Interviewer: The target is a DUF2288 domain-containing protein from Cyanobacteriota: MGNIHEQLLEELAEVEWSDLIPHAQRDALIVVSDSLNLIEVAEAIAGDRVAQVQNWIGEKLLEKPTQEQLSDWNSHPDNLFNTLIVQPFVLIQAVV

The starting antibody Fv is: VH: EVQLVQSGAEVKKPGASVKVSCKASGYSLFYSLMHWVRQAPGQGLEWIGGINPLFGEIVYRRKFQGRVTMTADTSTSTVYMELSSLRSEDTAVYYCARFGPRIGFDVWGQGTLVTVSS VL: DVQVTQSPSSLSASVGDRVTITCRSSQSLLYLYGINYLSWYLHKPGKAPQLLIYEASKRASGVPDRFSGSGSGTDFTLTISSLQPEDFATYYCMQSRGFPPTFGQGTKVEIK

Designer: Every structure and outcome here is a computed prediction, not a laboratory measurement.

Interviewer: Numbering sequentially along the heavy chain (HC) and light chain (LC), the first substitution is HC Ser28Tyr. The serine only grazes target Asp48 and Val50. Would the variant bind better or worse?

Designer: Neither; it is predicted to match the starting design, our reference. Tyrosine rests against target Val50, but HC Phe30 loses that contact, so the changes may cancel.

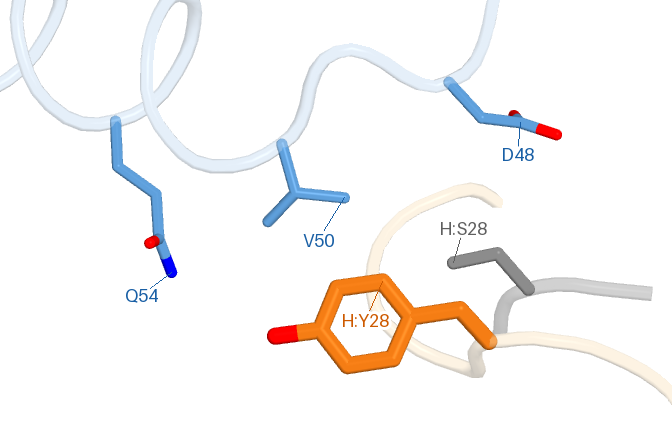
HC Ser28Tyr, with the old side chain gray, the new one orange, and target Asp48, Val50 and Gln54 blue. In every panel, a dashed line is a polar contact in that particular model; only those that persist from model to model count as bonds in the text.

Interviewer: HC Leu54 lies against target Ile30, Ile57 and Phe89. Is complex formation favoured or disfavoured by Leu54Gly?

Designer: Disfavoured, in the prediction. No reliable structure emerges, but removing the side chain presumably leaves that hydrophobic patch uncovered and may loosen the loop. Leucine stays.

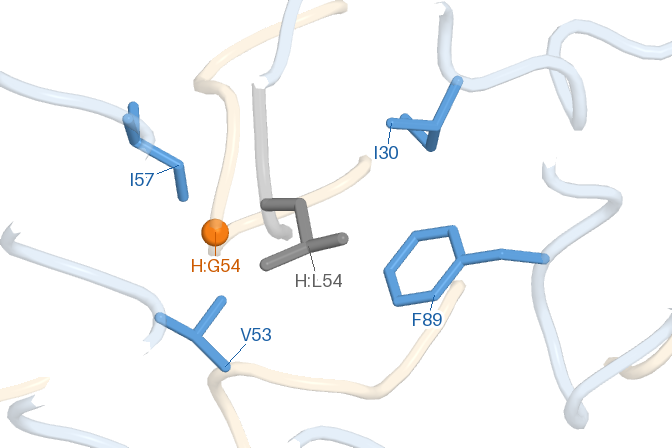
HC Leu54Gly beside target Ile30, Ile57 and Phe89.

Interviewer: HC Arg102 touches target Ile85, and its backbone hydrogen-bonds to target Gln87. Does Arg102Trp weaken the interaction?

Designer: Yes, the modelled interaction weakens, so arginine stays. The variant's placement is too uncertain to read contacts from, though the bulky, rigid ring may be hard to accommodate.

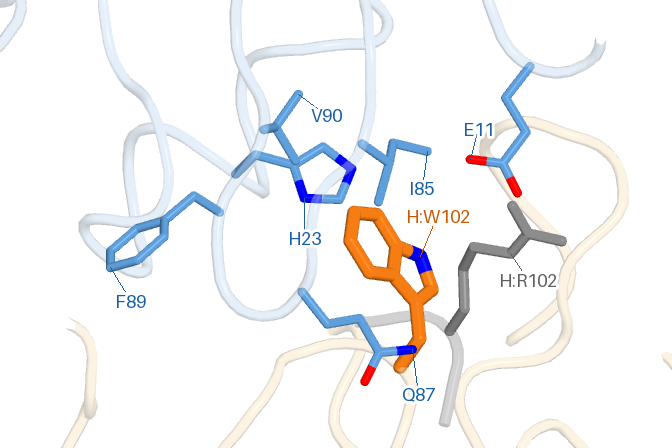
HC Arg102Trp with target residues including Ile85 and Gln87.

Interviewer: What is the effect of replacing that same arginine through HC Arg102Thr?

Designer: Neutral, as computed, and the reference stands. Threonine gives up target Ile85 but hydrogen-bonds to Gln87, suggesting that arginine's charge and length are dispensable.

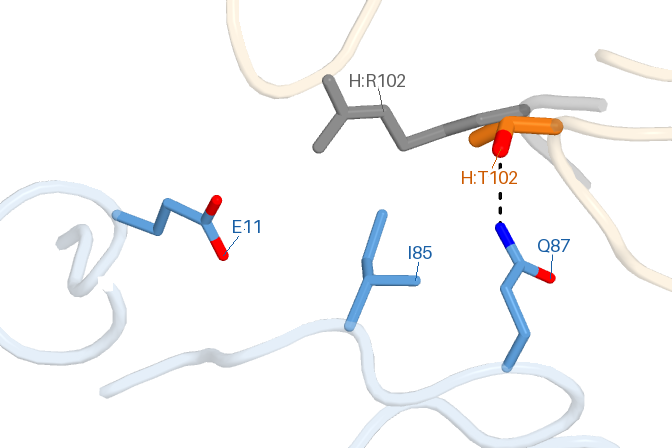
HC Arg102Thr near target Glu11, Ile85 and Gln87.

Interviewer: HC Glu57 forms a salt bridge with target Lys64 and also sits against the negatively charged target Asp27. With Glu57Ser, does the binder become less sticky?

Designer: No, it is predicted to become far stickier, and this variant becomes the reference. Serine hydrogen-bonds to Asp27 and still touches Lys64. Replacing repulsion between two acids with a hydrogen bond probably outweighs the lost salt bridge.

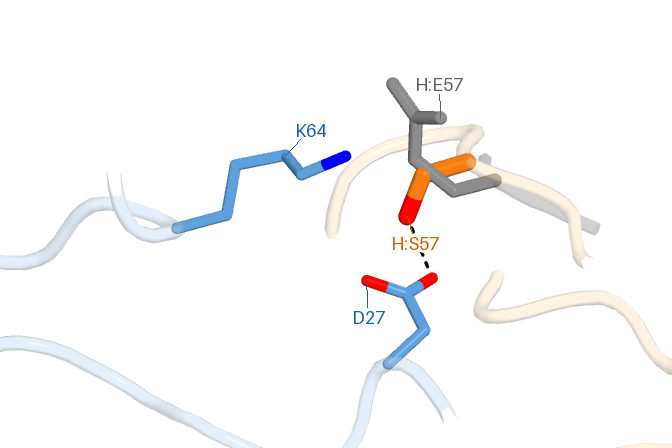
HC Glu57Ser with target Asp27 and Lys64.

Interviewer: HC Pro101 contacts target His23 and Pro88. Tell me what Pro101Ile does to affinity.

Designer: It leaves predicted affinity about unchanged, so proline stays. Isoleucine keeps both contacts and adds a hydrogen bond from its backbone to target Gln87. LC Tyr33 loses one to the backbone of target Thr83, perhaps offsetting that gain.

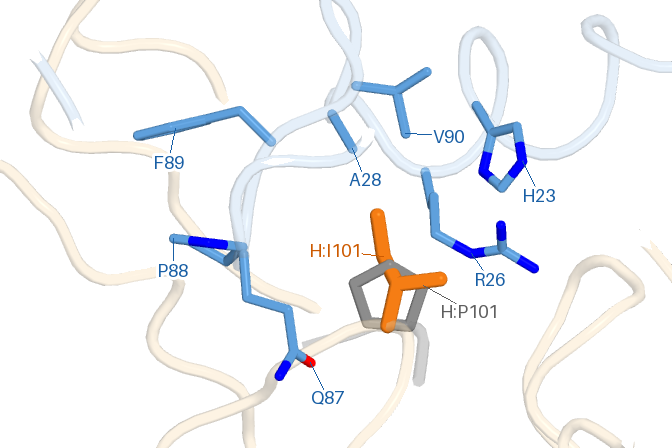
HC Pro101Ile with target residues including His23, Gln87 and Pro88.

Interviewer: LC Tyr31 touches target Asp19 and His23, hydrogen-bonding to the Asp19 backbone. Would Tyr31His bind better or worse than the reference?

Designer: About the same, by prediction, and it is not kept. Histidine preserves both Asp19 interactions, which may be enough, although the His23 contact goes, as does the bond from LC Tyr33 to target Thr83.

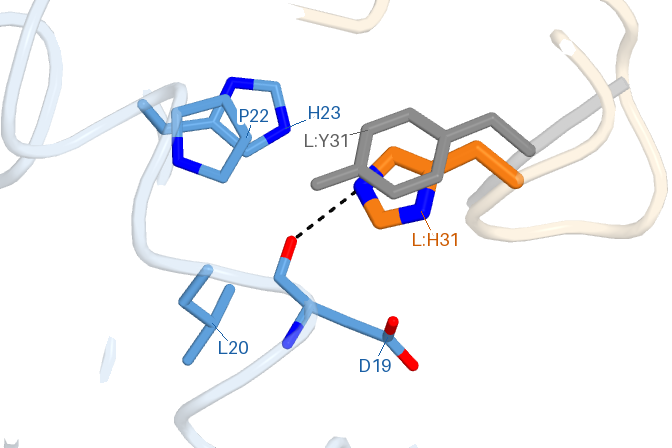
LC Tyr31His near target Asp19 and His23.

Interviewer: On the other chain, HC Tyr31 nestles among target Ile45, Asp48, Val50, Val53 and Phe89, and hydrogen-bonds to the Val50 backbone. Does Tyr31Phe favour or disfavour the complex?

Designer: It favours the modelled complex and joins Ser57 in the reference. Phenylalanine loses the hydrogen bond but keeps those neighbours and adds target Arg49. This largely hydrophobic pocket seems to prefer a plain ring, perhaps because stripping water from the hydroxyl costs more than its bond repays.

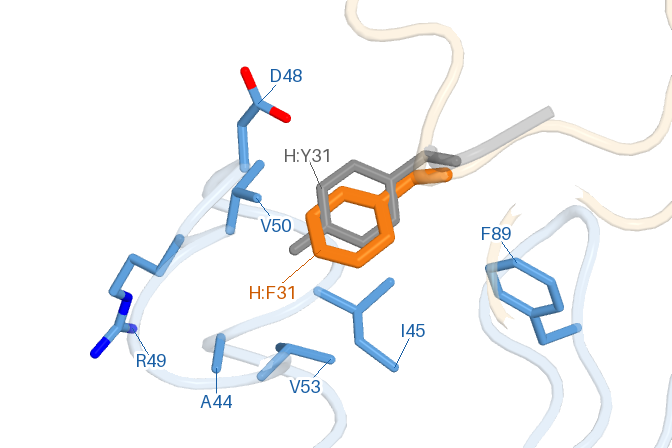
HC Tyr31Phe among target Ile45, Arg49, Val50, Val53 and Phe89.

Interviewer: HC Phe99 leans on target Arg26. Does Phe99Glu weaken the interaction?

Designer: No, the predicted interaction tightens, and Glu99 enters the reference. It forms a salt bridge with Arg26, hydrogen-bonds to target Gln87 and touches Pro88. Pairing the charges apparently outweighs losses nearby: HC Leu33 leaves target Ala28, and HC Pro101 leaves target His23 and Pro88.

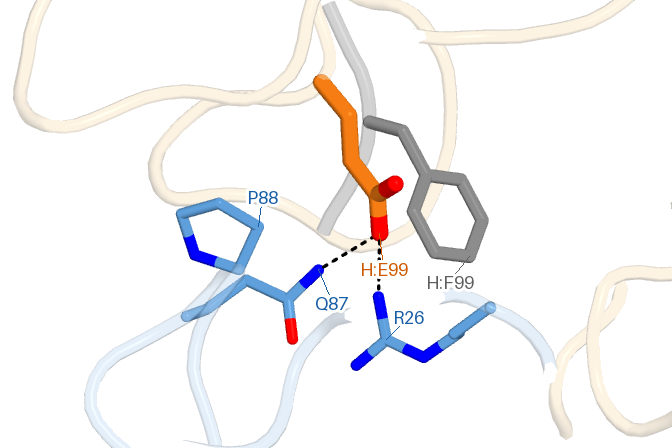
HC Phe99Glu with target Arg26, Gln87 and Pro88.

Interviewer: LC Tyr37 only brushes target His23 and Ile85. How does Tyr37Arg affect binding?

Designer: Neutral, in the prediction, so tyrosine stays. Arginine brings a positive charge near target Arg26. New contacts, HC Ile103 with target Gln87 and LC Tyr31 with target Ile85, may balance that repulsion.

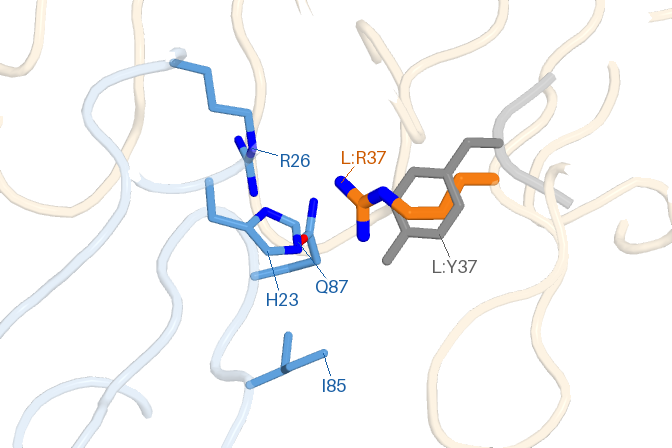
LC Tyr37Arg near target His23, Arg26 and Ile85.

Interviewer: Back at HC Glu99, which engages target Arg26, Gln87 and Pro88, does Glu99Asp make the binder less sticky?

Designer: No, it is computed to be about equally sticky, and glutamate remains. The shorter acid loses the Gln87 hydrogen bond but keeps the salt bridge and Pro88 contact, while HC Phe30, Leu33 and Ile103 gain contacts. Charge seems to matter more than length here.

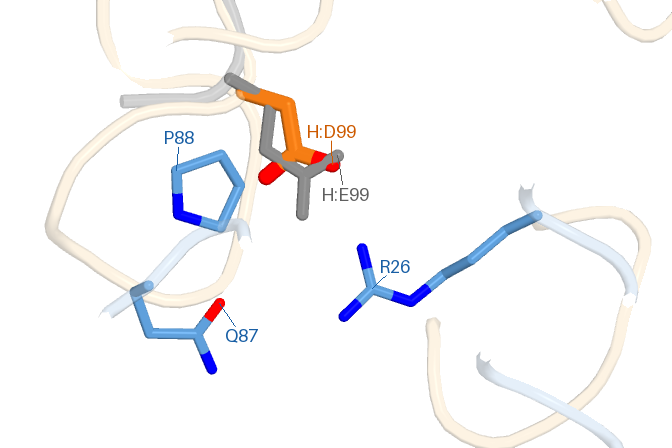
HC Glu99Asp with target Arg26, Gln87 and Pro88.

Interviewer: HC Asn52 hydrogen-bonds to the backbone of target Asp27. Tell me what Asn52Asp does to affinity.

Designer: Expected affinity is essentially unchanged, so asparagine stays. Aspartate loses that bond, but touches target Phe89 and forms a salt bridge with target Lys64. Repulsion from Asp27 may cancel the benefit, along with HC Leu54 leaving target Ile30 and Phe89, and HC Ser57 leaving Lys64.

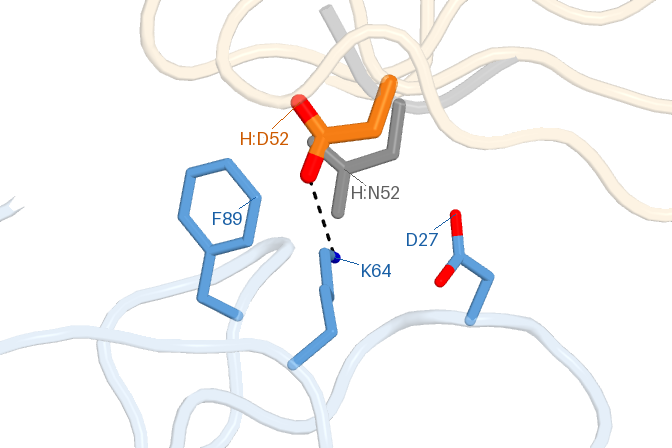
HC Asn52Asp beside target Asp27, Lys64 and Phe89.

Interviewer: Starting from that same asparagine, would HC Asn52Gln bind better or worse?

Designer: Far worse than the reference, the prediction says, so it is dropped. Glutamine keeps the backbone bond and reaches target Phe89. HC Ser57 rearranges its contacts with target Asp27 and Lys64, and HC Val59 loses target Arg26. The extra length may disturb the loop, but these contacts do not explain so large a fall.

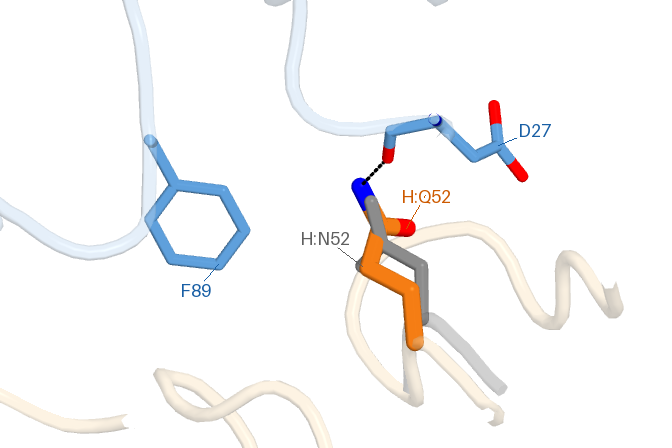
HC Asn52Gln beside target Asp27 and Phe89.

Interviewer: LC Tyr37 still just skims target His23 and Ile85. Is complex formation favoured or disfavoured by Tyr37Leu?

Designer: Neither, as modelled, and the reference holds. Leucine makes no lasting target contact. HC Ser28, Phe30 and Leu33 gain interactions while HC Val59, HC Glu99 and LC Tyr33 lose some. Both rounds at this position suggest that it contributes little directly.

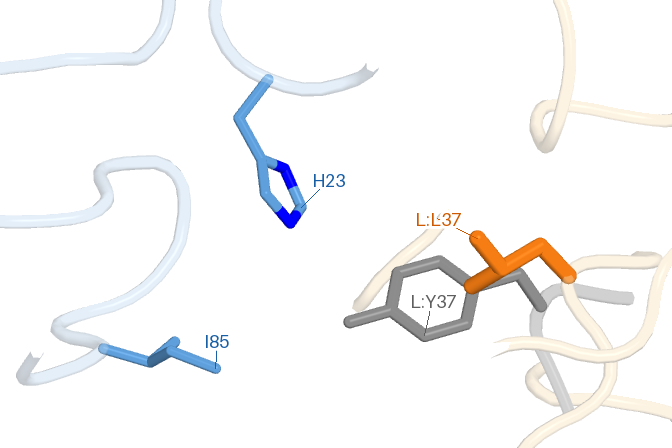
LC Tyr37Leu near target His23 and Ile85.

Interviewer: HC Phe30 rests on target Val50 and Gln54. Does Phe30Tyr weaken the interaction?

Designer: No, the predicted interaction is essentially unaffected, and phenylalanine stays. Tyrosine keeps both contacts and adds a hydrogen bond to Gln54, which may merely replace one to water.

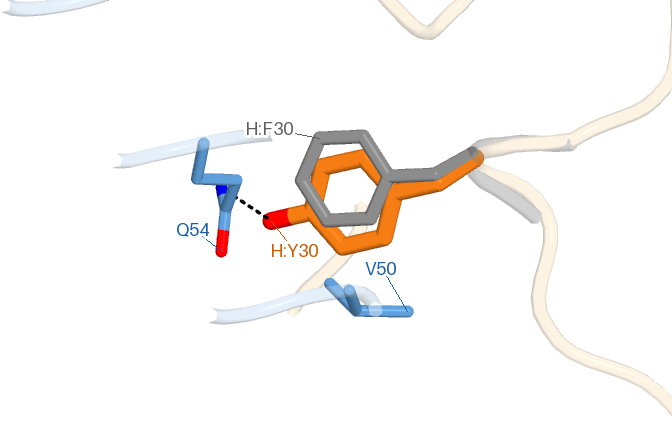
HC Phe30Tyr with target Val50 and Gln54.

Interviewer: Which design ranks best overall?

Designer: The one carrying HC Glu57Ser, Tyr31Phe and Phe99Glu. It has a confidently modelled interface and is predicted to bind far better than the start. Its sequence is: VH: EVQLVQSGAEVKKPGASVKVSCKASGYSLFFSLMHWVRQAPGQGLEWIGGINPLFGSIVYRRKFQGRVTMTADTSTSTVYMELSSLRSEDTAVYYCAREGPRIGFDVWGQGTLVTVSS VL: DVQVTQSPSSLSASVGDRVTITCRSSQSLLYLYGINYLSWYLHKPGKAPQLLIYEASKRASGVPDRFSGSGSGTDFTLTISSLQPEDFATYYCMQSRGFPPTFGQGTKVEIK

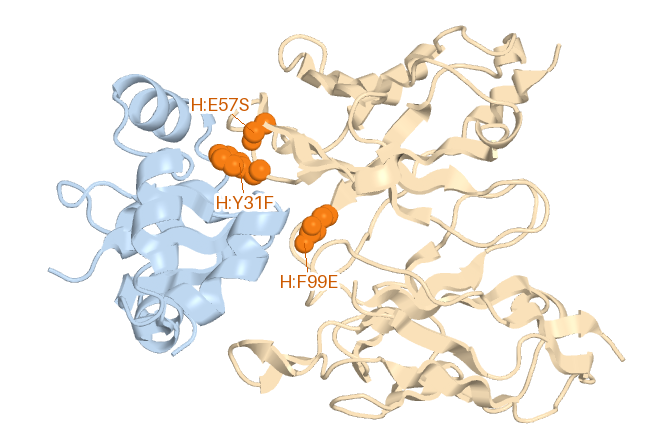
The whole final complex, with the target pale blue, the binder pale orange and the substituted side chains as orange spheres.

Interviewer: What does this target want from a binder?

Designer: The predictions favour hydrophobic side chains over its nonpolar patches: HC Phe31 among target Ile45, Val50, Val53 and Phe89, an aromatic ring at HC 30, and HC Leu54 and Phe55 over target Ile30 and Ile57. At the charged patch, they favour an acid of either length at HC 99 facing target Arg26, and a small, neutral hydrogen-bonding residue at HC 57 beside target Asp27. HC 52 suits the short asparagine or aspartate. LC Tyr31, Leu32, Tyr33 and Phe99 extend the interface, with histidine also tolerated at LC 31.

They argue against glycine at HC 54, tryptophan at HC 102, and especially glutamine at HC 52 and glutamate at HC 57. An added hydrogen bond or salt bridge does not guarantee a predicted gain, so weigh each against neighbouring charges and the contacts it displaces.